# Substitutions in a nanobody against a nucleoside diphosphate kinase-like protein

The target was a nucleoside diphosphate kinase-like domain-containing protein from Bacteria candidate phyla.

Target sequence: MYKERTDLTYSYIKAENGMENAEEILRRLQEAGFKIIGQKLFRYTETTAKDLYGEHEGKHFYERLMTFTCSADVIALVLQKDNAVEAWRDFIGDTKKPAEGTIRYLFQIPNDGEKNVVHGTDKPERVREEALTPFPELAYLWE

Starting nanobody sequence: QVQLVESGGGLVQPGRSLRLSCAASGYTSSFNYRAWYRQAPGKQRELVASIYSGGLKFYADSVKGRFTISRDNGKNTVYLQMNSLKPEDTAVYYCNVRSGRYWGQGTQVTVSS

Predicted starting complex, target first:
Amino acid sequence: MYKERTDLTYSYIKAENGMENAEEILRRLQEAGFKIIGQKLFRYTETTAKDLYGEHEGKHFYERLMTFTCSADVIALVLQKDNAVEAWRDFIGDTKKPAEGTIRYLFQIPNDGEKNVVHGTDKPERVREEALTPFPELAYLWE
Amino acid sequence: QVQLVESGGGLVQPGRSLRLSCAASGYTSSFNYRAWYRQAPGKQRELVASIYSGGLKFYADSVKGRFTISRDNGKNTVYLQMNSLKPEDTAVYYCNVRSGRYWGQGTQVTVSS
Repeated sequence: MYKERTDLTYSYIKAENGMENAEEILRRLQEAGFKIIGQKLFRYTETTAKDLYGEHEGKHFYERLMTFTCSADVIALVLQKDNAVEAWRDFIGDTKKPAEGTIRYLFQIPNDGEKNVVHGTDKPERVREEALTPFPELAYLWE
Repeated sequence: QVQLVESGGGLVQPGRSLRLSCAASGYTSSFNYRAWYRQAPGKQRELVASIYSGGLKFYADSVKGRFTISRDNGKNTVYLQMNSLKPEDTAVYYCNVRSGRYWGQGTQVTVSS
């Protein structure tokens, strides 16, 4: 059984528009009070992308999502803040109508589907699983 | 239309140096991200180094301390200085902008005794 935490979330800065704007995204998230616990260049493979997105298998966008996820190196992040999963998802904004000032408002090309700049873990119970793929060395945070 | 042209590859002995250049055209001057990837036979293309317009740089662990990425915005060109070359650095080297979006044709680097 793993230690429950509410103060961590997993994210990665996606290829193309995400990585293009990584300097500004990293600056803004820290100004907003997120502490970077882990940061590394990472390459998703078909296997690790399936671990992340396999619940979407069979959906019409799945193949595009998998191809894009594996297309280039990304910056993987473990972030700390109170109520981190919700705080991060609020900070990055909605994919379809991101609120003004959010990461997606600033950098997303509208209607660009899976190319929505940044990932945020959607459920607190999935944070550990998602984070340990690029950060096996951070397992101690949930012990 | 974005075009990327790599140059500077070749055959060299271990321990020697090469400098790769990637000239970009087609309205790329505003792009913040420039990178070098490489692909050895039978392997996946891997990131070697990247550089942002504000100076942020990343290097693969296998090249840290030996390779240096730099850019000349006036010439719209990114460079890779490769020192202390090893046989395992043998690969086709590709220029990349917009992180995965635009690729050059590649330039071969072969390090052989």

All structures and binding outcomes described here were predicted computationally, not measured.

## 1. Gly54Tyr and Gly55Tyr

Introducing Gly54Tyr and Gly55Tyr into the starting nanobody, the first template, greatly lowered its predicted affinity. Both CDR2 glycines had hydrogen-bonded through their backbones to target Glu23. The candidate could not be placed reliably on the target, perhaps because two adjacent rings distorted the turn presenting those backbone groups.

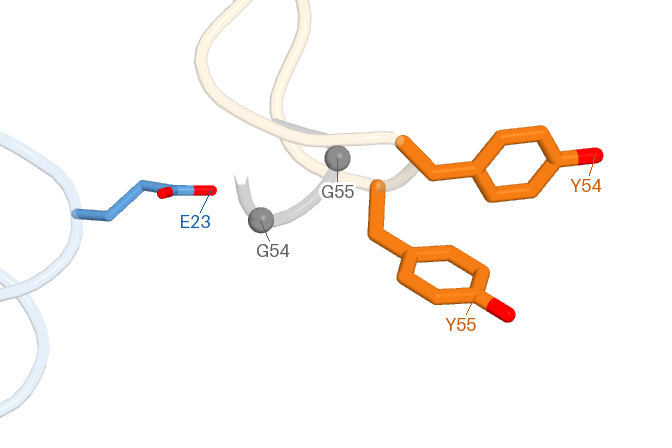
Gly54Tyr and Gly55Tyr overlaid on the template pose near target Glu23, with old side chains gray, new ones orange and target residues blue. Here and below, any dashes link polar atoms that lie close in one sampled model; the text counts only contacts that most of the models share.

## 2. Leu56Asn and Arg98Ser

According to the prediction, the Leu56Asn/Arg98Ser variant bound far worse than the template. Binder Leu56 had rested against target Glu23 and made a backbone hydrogen bond to it, while Arg98 in CDR3 had hydrogen-bonded to target Asn17 and lain against Glu20. No dependable complex emerged. The smaller polar side chains probably could not replace that packing.

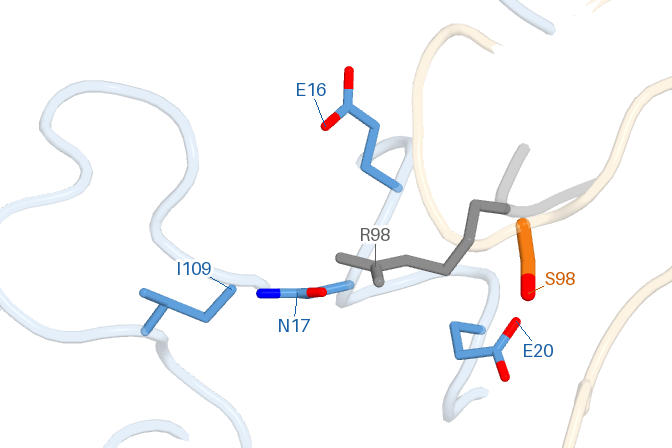
Arg98Ser overlaid on the template pose near target Glu16, Asn17 and Glu20.

## 3. Ser30Asp and Asn32Asp

The Ser30Asp/Asn32Asp form was predicted to grip the target far less tightly. In CDR1, Ser30 had only grazed target Glu20, whereas Asn32 had hydrogen-bonded to it through both backbone and side chain. The candidate's placement was uncertain, but repulsion between the new carboxylates and this acidic part of the target was a plausible cause.

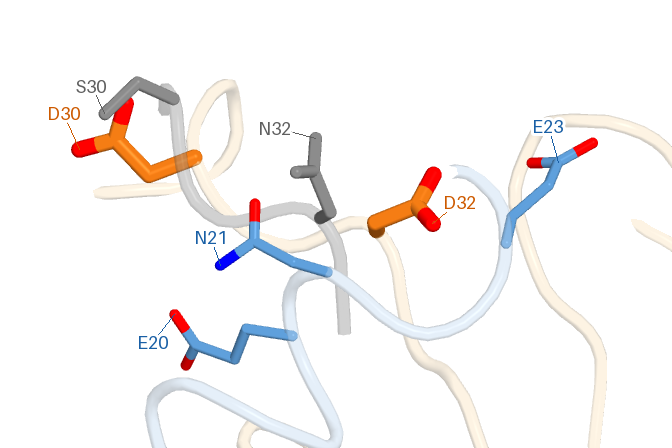
Ser30Asp and Asn32Asp beside target Glu20, Asn21 and Glu23.

## 4. Gly55Pro and Ser99Thr

Introducing Gly55Pro and Ser99Thr lowered the binder's computed affinity. Proline has no backbone NH to donate, and position 55 lost its hydrogen bond to target Glu23. In CDR3, Thr99 still touched target Met19 and bonded to the Glu16 backbone, but lacked the serine's contact with Ala15. Several framework contacts with target Asp73 and Arg43 also disappeared, and the template was retained.

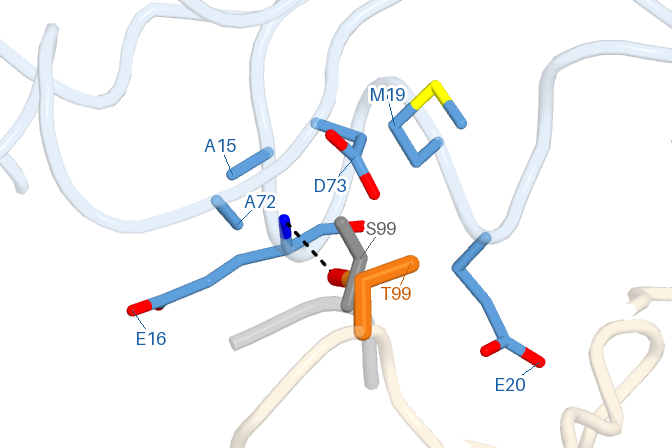
Ser99Thr among target Ala15, Glu16, Met19 and Glu20.

## 5. Phe31Tyr and Tyr52Lys

In the prediction, the Phe31Tyr/Tyr52Lys variant bound far worse than the template. Binder Phe31 had merely brushed target Glu20, but Tyr52 in CDR2 had covered target Met19, Ala22 and Glu23 and hydrogen-bonded to the Met19 backbone. The candidate had no convincing binding mode. Replacing that well-seated ring with a flexible, charged chain seemed the likelier cause.

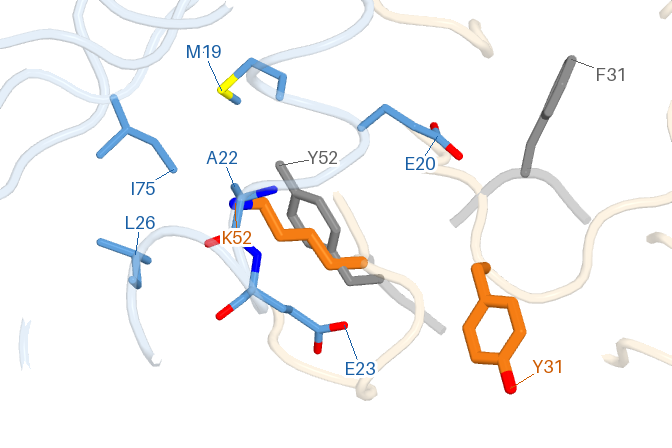
Tyr52Lys and Phe31Tyr overlaid on the template pose near target Met19, Glu20, Ala22 and Glu23.

## 6. Tyr52Phe and Leu56Met

The Tyr52Phe/Leu56Met form gripped the target more tightly in the model and became the template. Binder Phe52 gave up the hydrogen bond to target Met19 but still lay against Met19, Ala22 and Glu23, suggesting that the ring mattered more than its hydroxyl. Binder Met56 kept the leucine's contacts with target Glu23 and also reached Leu26, while binder Tyr33 shifted its packing from target Glu20 to Met19. Broader nonpolar contact may have explained the gain, though neither substitution was tested alone.

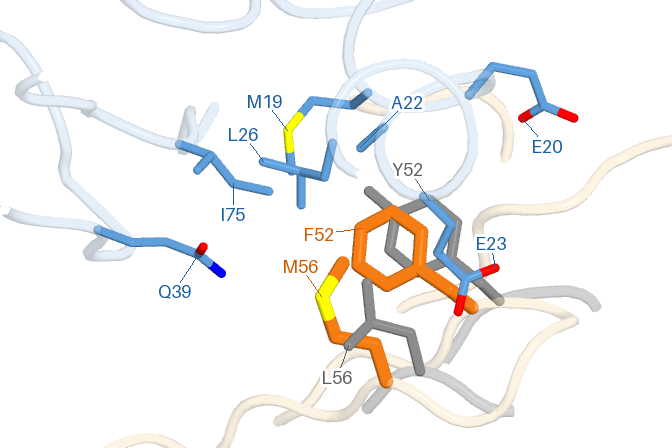
Tyr52Phe and Leu56Met with target Met19, Ala22, Glu23 and Leu26.

## 7. Ser53Arg and Gly100His

Introducing Ser53Arg and Gly100His sharply lowered predicted affinity. Arg53 in CDR2, like the serine, hardly met target Glu23. His100 in CDR3 gained a hydrogen bond to the backbone of target Ser71 and settled against Ala72. However, binder Tyr33, Tyr37 and Ser99 lost hydrogen bonds to target Glu20, Asp73 and Glu16, respectively. Accommodating the larger side chains may have disturbed the fit elsewhere.

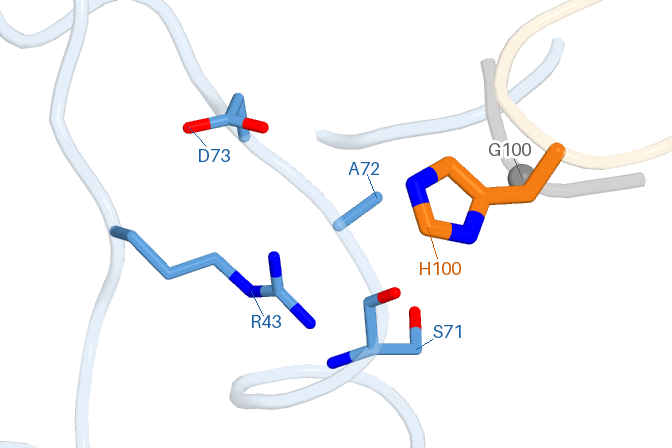
Gly100His beside target Ser71, Ala72 and Asp73.

## 8. Phe58Leu and Ser99Ala

According to the prediction, the Phe58Leu/Ser99Ala variant bound better than the template, and both substitutions were carried forward. Leu58 in CDR2 covered target Leu41 and Ile75 as the phenylalanine had, so this hydrophobic patch apparently did not require a ring.

Binder Ala99 nestled against target Glu16, Met19 and Glu20, with its backbone hydrogen bond now going to Glu20 instead of Glu16. Binder Asn32 exchanged its bond to the target Glu20 backbone for one to Asn21, while binder Tyr33 and Tyr37 lost bonds to target Glu20 and Asp73. These mixed changes left the source of the gain unclear.

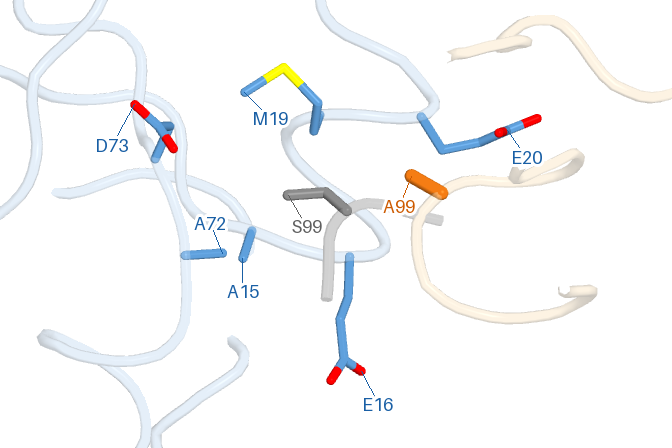
Ser99Ala among target Ala15, Glu16, Met19 and Glu20.

## 9. Ser53Lys and Arg98Asp

The Ser53Lys/Arg98Asp form was computed to hold the target less tightly. Binder position 53 remained at the fringe of target Glu23. Asp98 lost the arginine's hydrogen bond to target Asn17 and put a negative charge near Glu20. Repulsion there could explain why binder Asn32 and Ala99 also lost their backbone bonds to that glutamate.

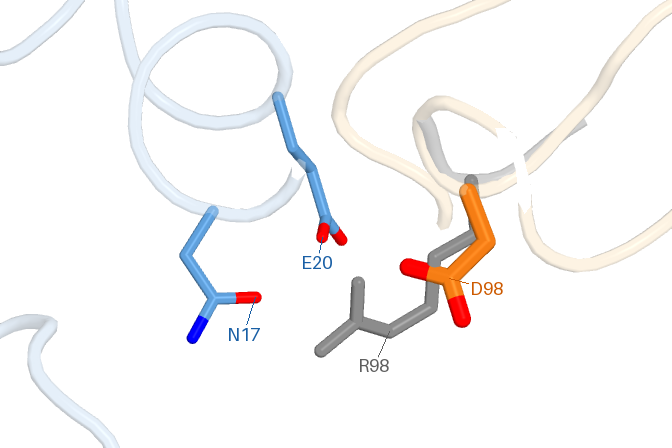
Arg98Asp beside target Asn17 and Glu20.

## 10. Tyr33Phe and Gly54Arg

Introducing Tyr33Phe and Gly54Arg raised predicted affinity, and this candidate became the template. Phe33 in CDR1 preserved the tyrosine's packing against target Met19 and Glu20. Binder Arg54 kept the backbone bond to target Glu23 and now also leaned against that residue, despite the like charge of target Arg27 nearby.

Binder Ser53 gained its own backbone bond to target Glu23, and framework Gln44 met target Arg43. A closer wrap around Glu23 was a plausible explanation, although removing the hydroxyl at position 33 could also have contributed.

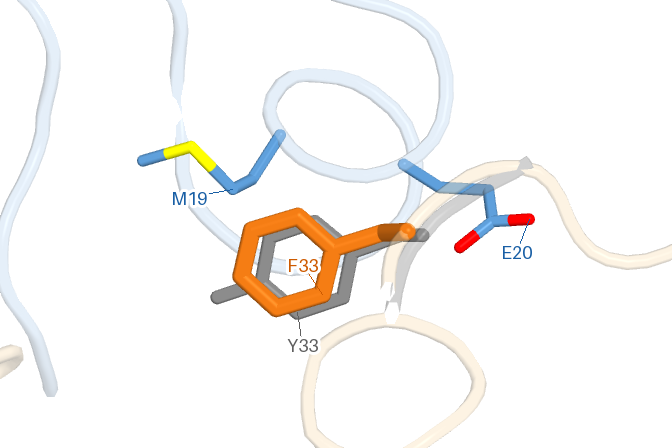
Tyr33Phe beside target Met19 and Glu20.

## 11. Phe33Ile and Phe52Val

The Phe33Ile/Phe52Val variant was predicted to bind far worse than the template. Both binder rings had contacted target Met19, with Phe33 also covering target Glu20 and Phe52 covering target Ala22 and Glu23. No reliable arrangement was found for the candidate. Hydrophobicity alone seemed insufficient, as smaller, beta-branched side chains probably could not span the same helical surface.

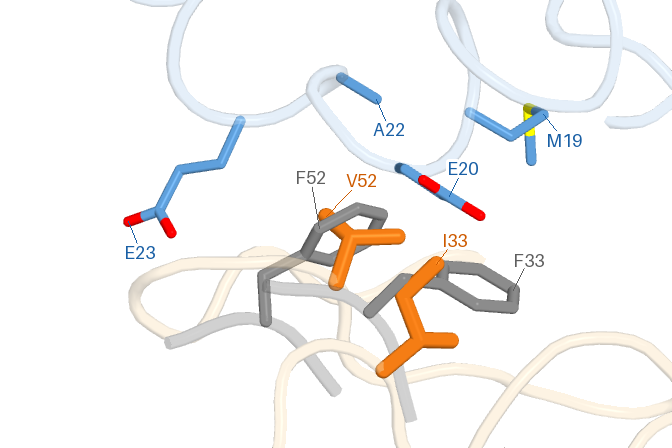
Phe33Ile and Phe52Val with target Met19, Glu20, Ala22 and Glu23.

## 12. Phe33Gln and Met56Phe

The Phe33Gln/Met56Phe form gripped the target less tightly in the model. Binder Gln33 stayed against target Glu20 and added a backbone hydrogen bond to it, but lost contact with Met19. Binder Phe56 retained target Glu23 and Leu26, but not Ala22, which the template's methionine touched. The new bond apparently did not repay the lost nonpolar packing.

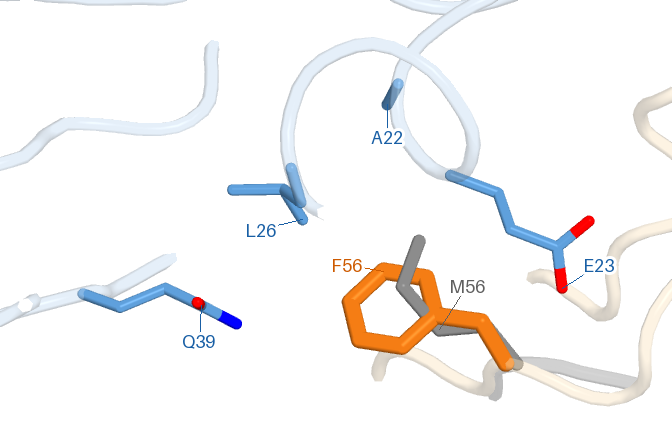
Met56Phe beside target Ala22, Glu23 and Leu26.

## 13. Gly55His and Arg98Ser

Introducing Gly55His and Arg98Ser greatly reduced computed affinity. Binder His55 lost the backbone bond to target Glu23, and Ser98 only skimmed target Glu16 and Glu20, with no bond to Asn17. The nanobody shifted, gaining hydrogen bonds from its Tyr37 to target Asp73 but losing framework contacts with target Arg43. Removing anchors in two loops at once may have let it slide.

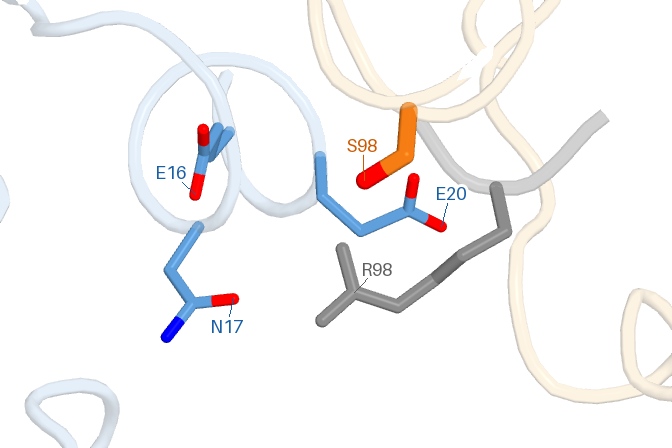
Arg98Ser near target Glu16, Asn17 and Glu20.

## 14. Phe33Val and Arg54Thr

According to the prediction, the Phe33Val/Arg54Thr variant bound far worse than the template. The substitutions removed the ring lying on target Met19 and Glu20 and the long side chain alongside target Glu23. The complex was too uncertain to assign new contacts. Short, branched residues may have lacked the necessary reach, and threonine may also have strained the CDR2 turn.

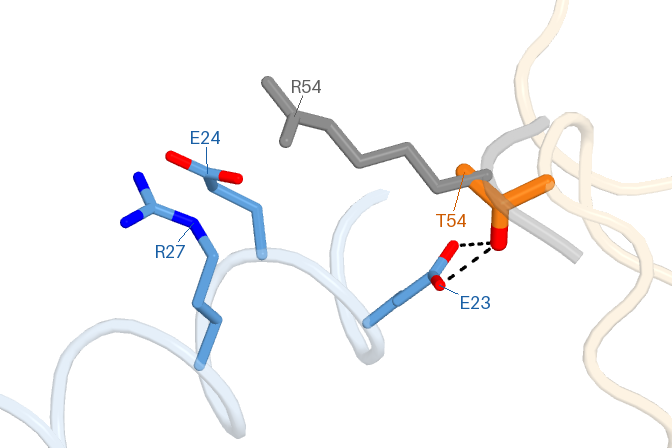
Arg54Thr near target Glu23, Glu24 and Arg27.

## 15. Ser30Arg and Phe31Tyr

The Ser30Arg/Phe31Tyr form was predicted to grip about as tightly as the template and was not adopted. Neither serine nor arginine at binder position 30 made a lasting contact, and Tyr31 grazed target Glu20 just as the phenylalanine had. This tolerance supported the inference that Tyr52Lys had caused the loss in candidate 5.

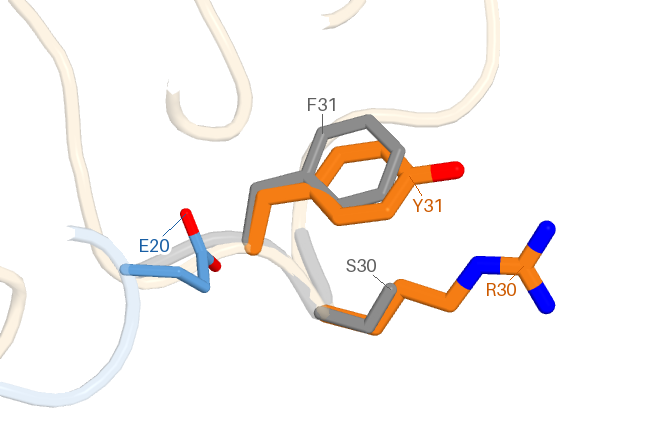
Ser30Arg and Phe31Tyr near target Glu20.

## The final design and what the predictions favored

The best design was candidate 10, carrying Tyr33Phe, Tyr52Phe, Gly54Arg, Leu56Met, Phe58Leu and Ser99Ala. It was predicted to bind far better than the starting nanobody, with a confidently modelled interface.

Final sequence: QVQLVESGGGLVQPGRSLRLSCAASGYTSSFNFRAWYRQAPGKQRELVASIFSRGMKLYADSVKGRFTISRDNGKNTVYLQMNSLKPEDTAVYYCNVRAGRYWGQGTQVTVSS

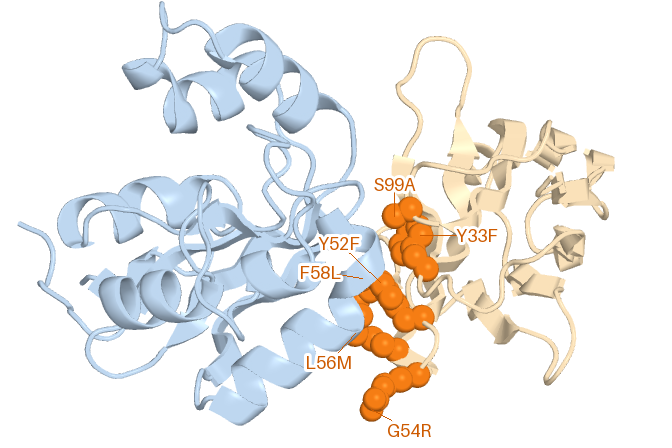
The final complex, with the target pale blue, the binder pale orange and side chains that differ from the start as orange spheres.

Because substitutions came in pairs, preferences at single positions remained inferences. The predictions favored a binder that covered the target helix from Met19 to Leu26 with aromatic rings at positions 33 and 52, neither needing a hydroxyl, and a flexible, nonpolar methionine at 56. Leucine sufficed at 58 against target Leu41 and Ile75.

The favored polar contacts centered on two target glutamates. The backbone of binder residues 53 to 56 bonded to Glu23, with serine at 53, arginine accommodated at 54 and glycine at 55. Binder Asn32, Arg98 and a small Ala99 surrounded target Glu20, with the arginine also bonding to target Asn17. Framework Gln44, Arg45 and Leu47 added support at target Leu41, Arg43 and Asp73.

The predictions argued against acidic residues near target Glu20, nonaromatic residues at binder positions 33 or 52, long basic residues at 53, and replacing Gly55 or Arg98.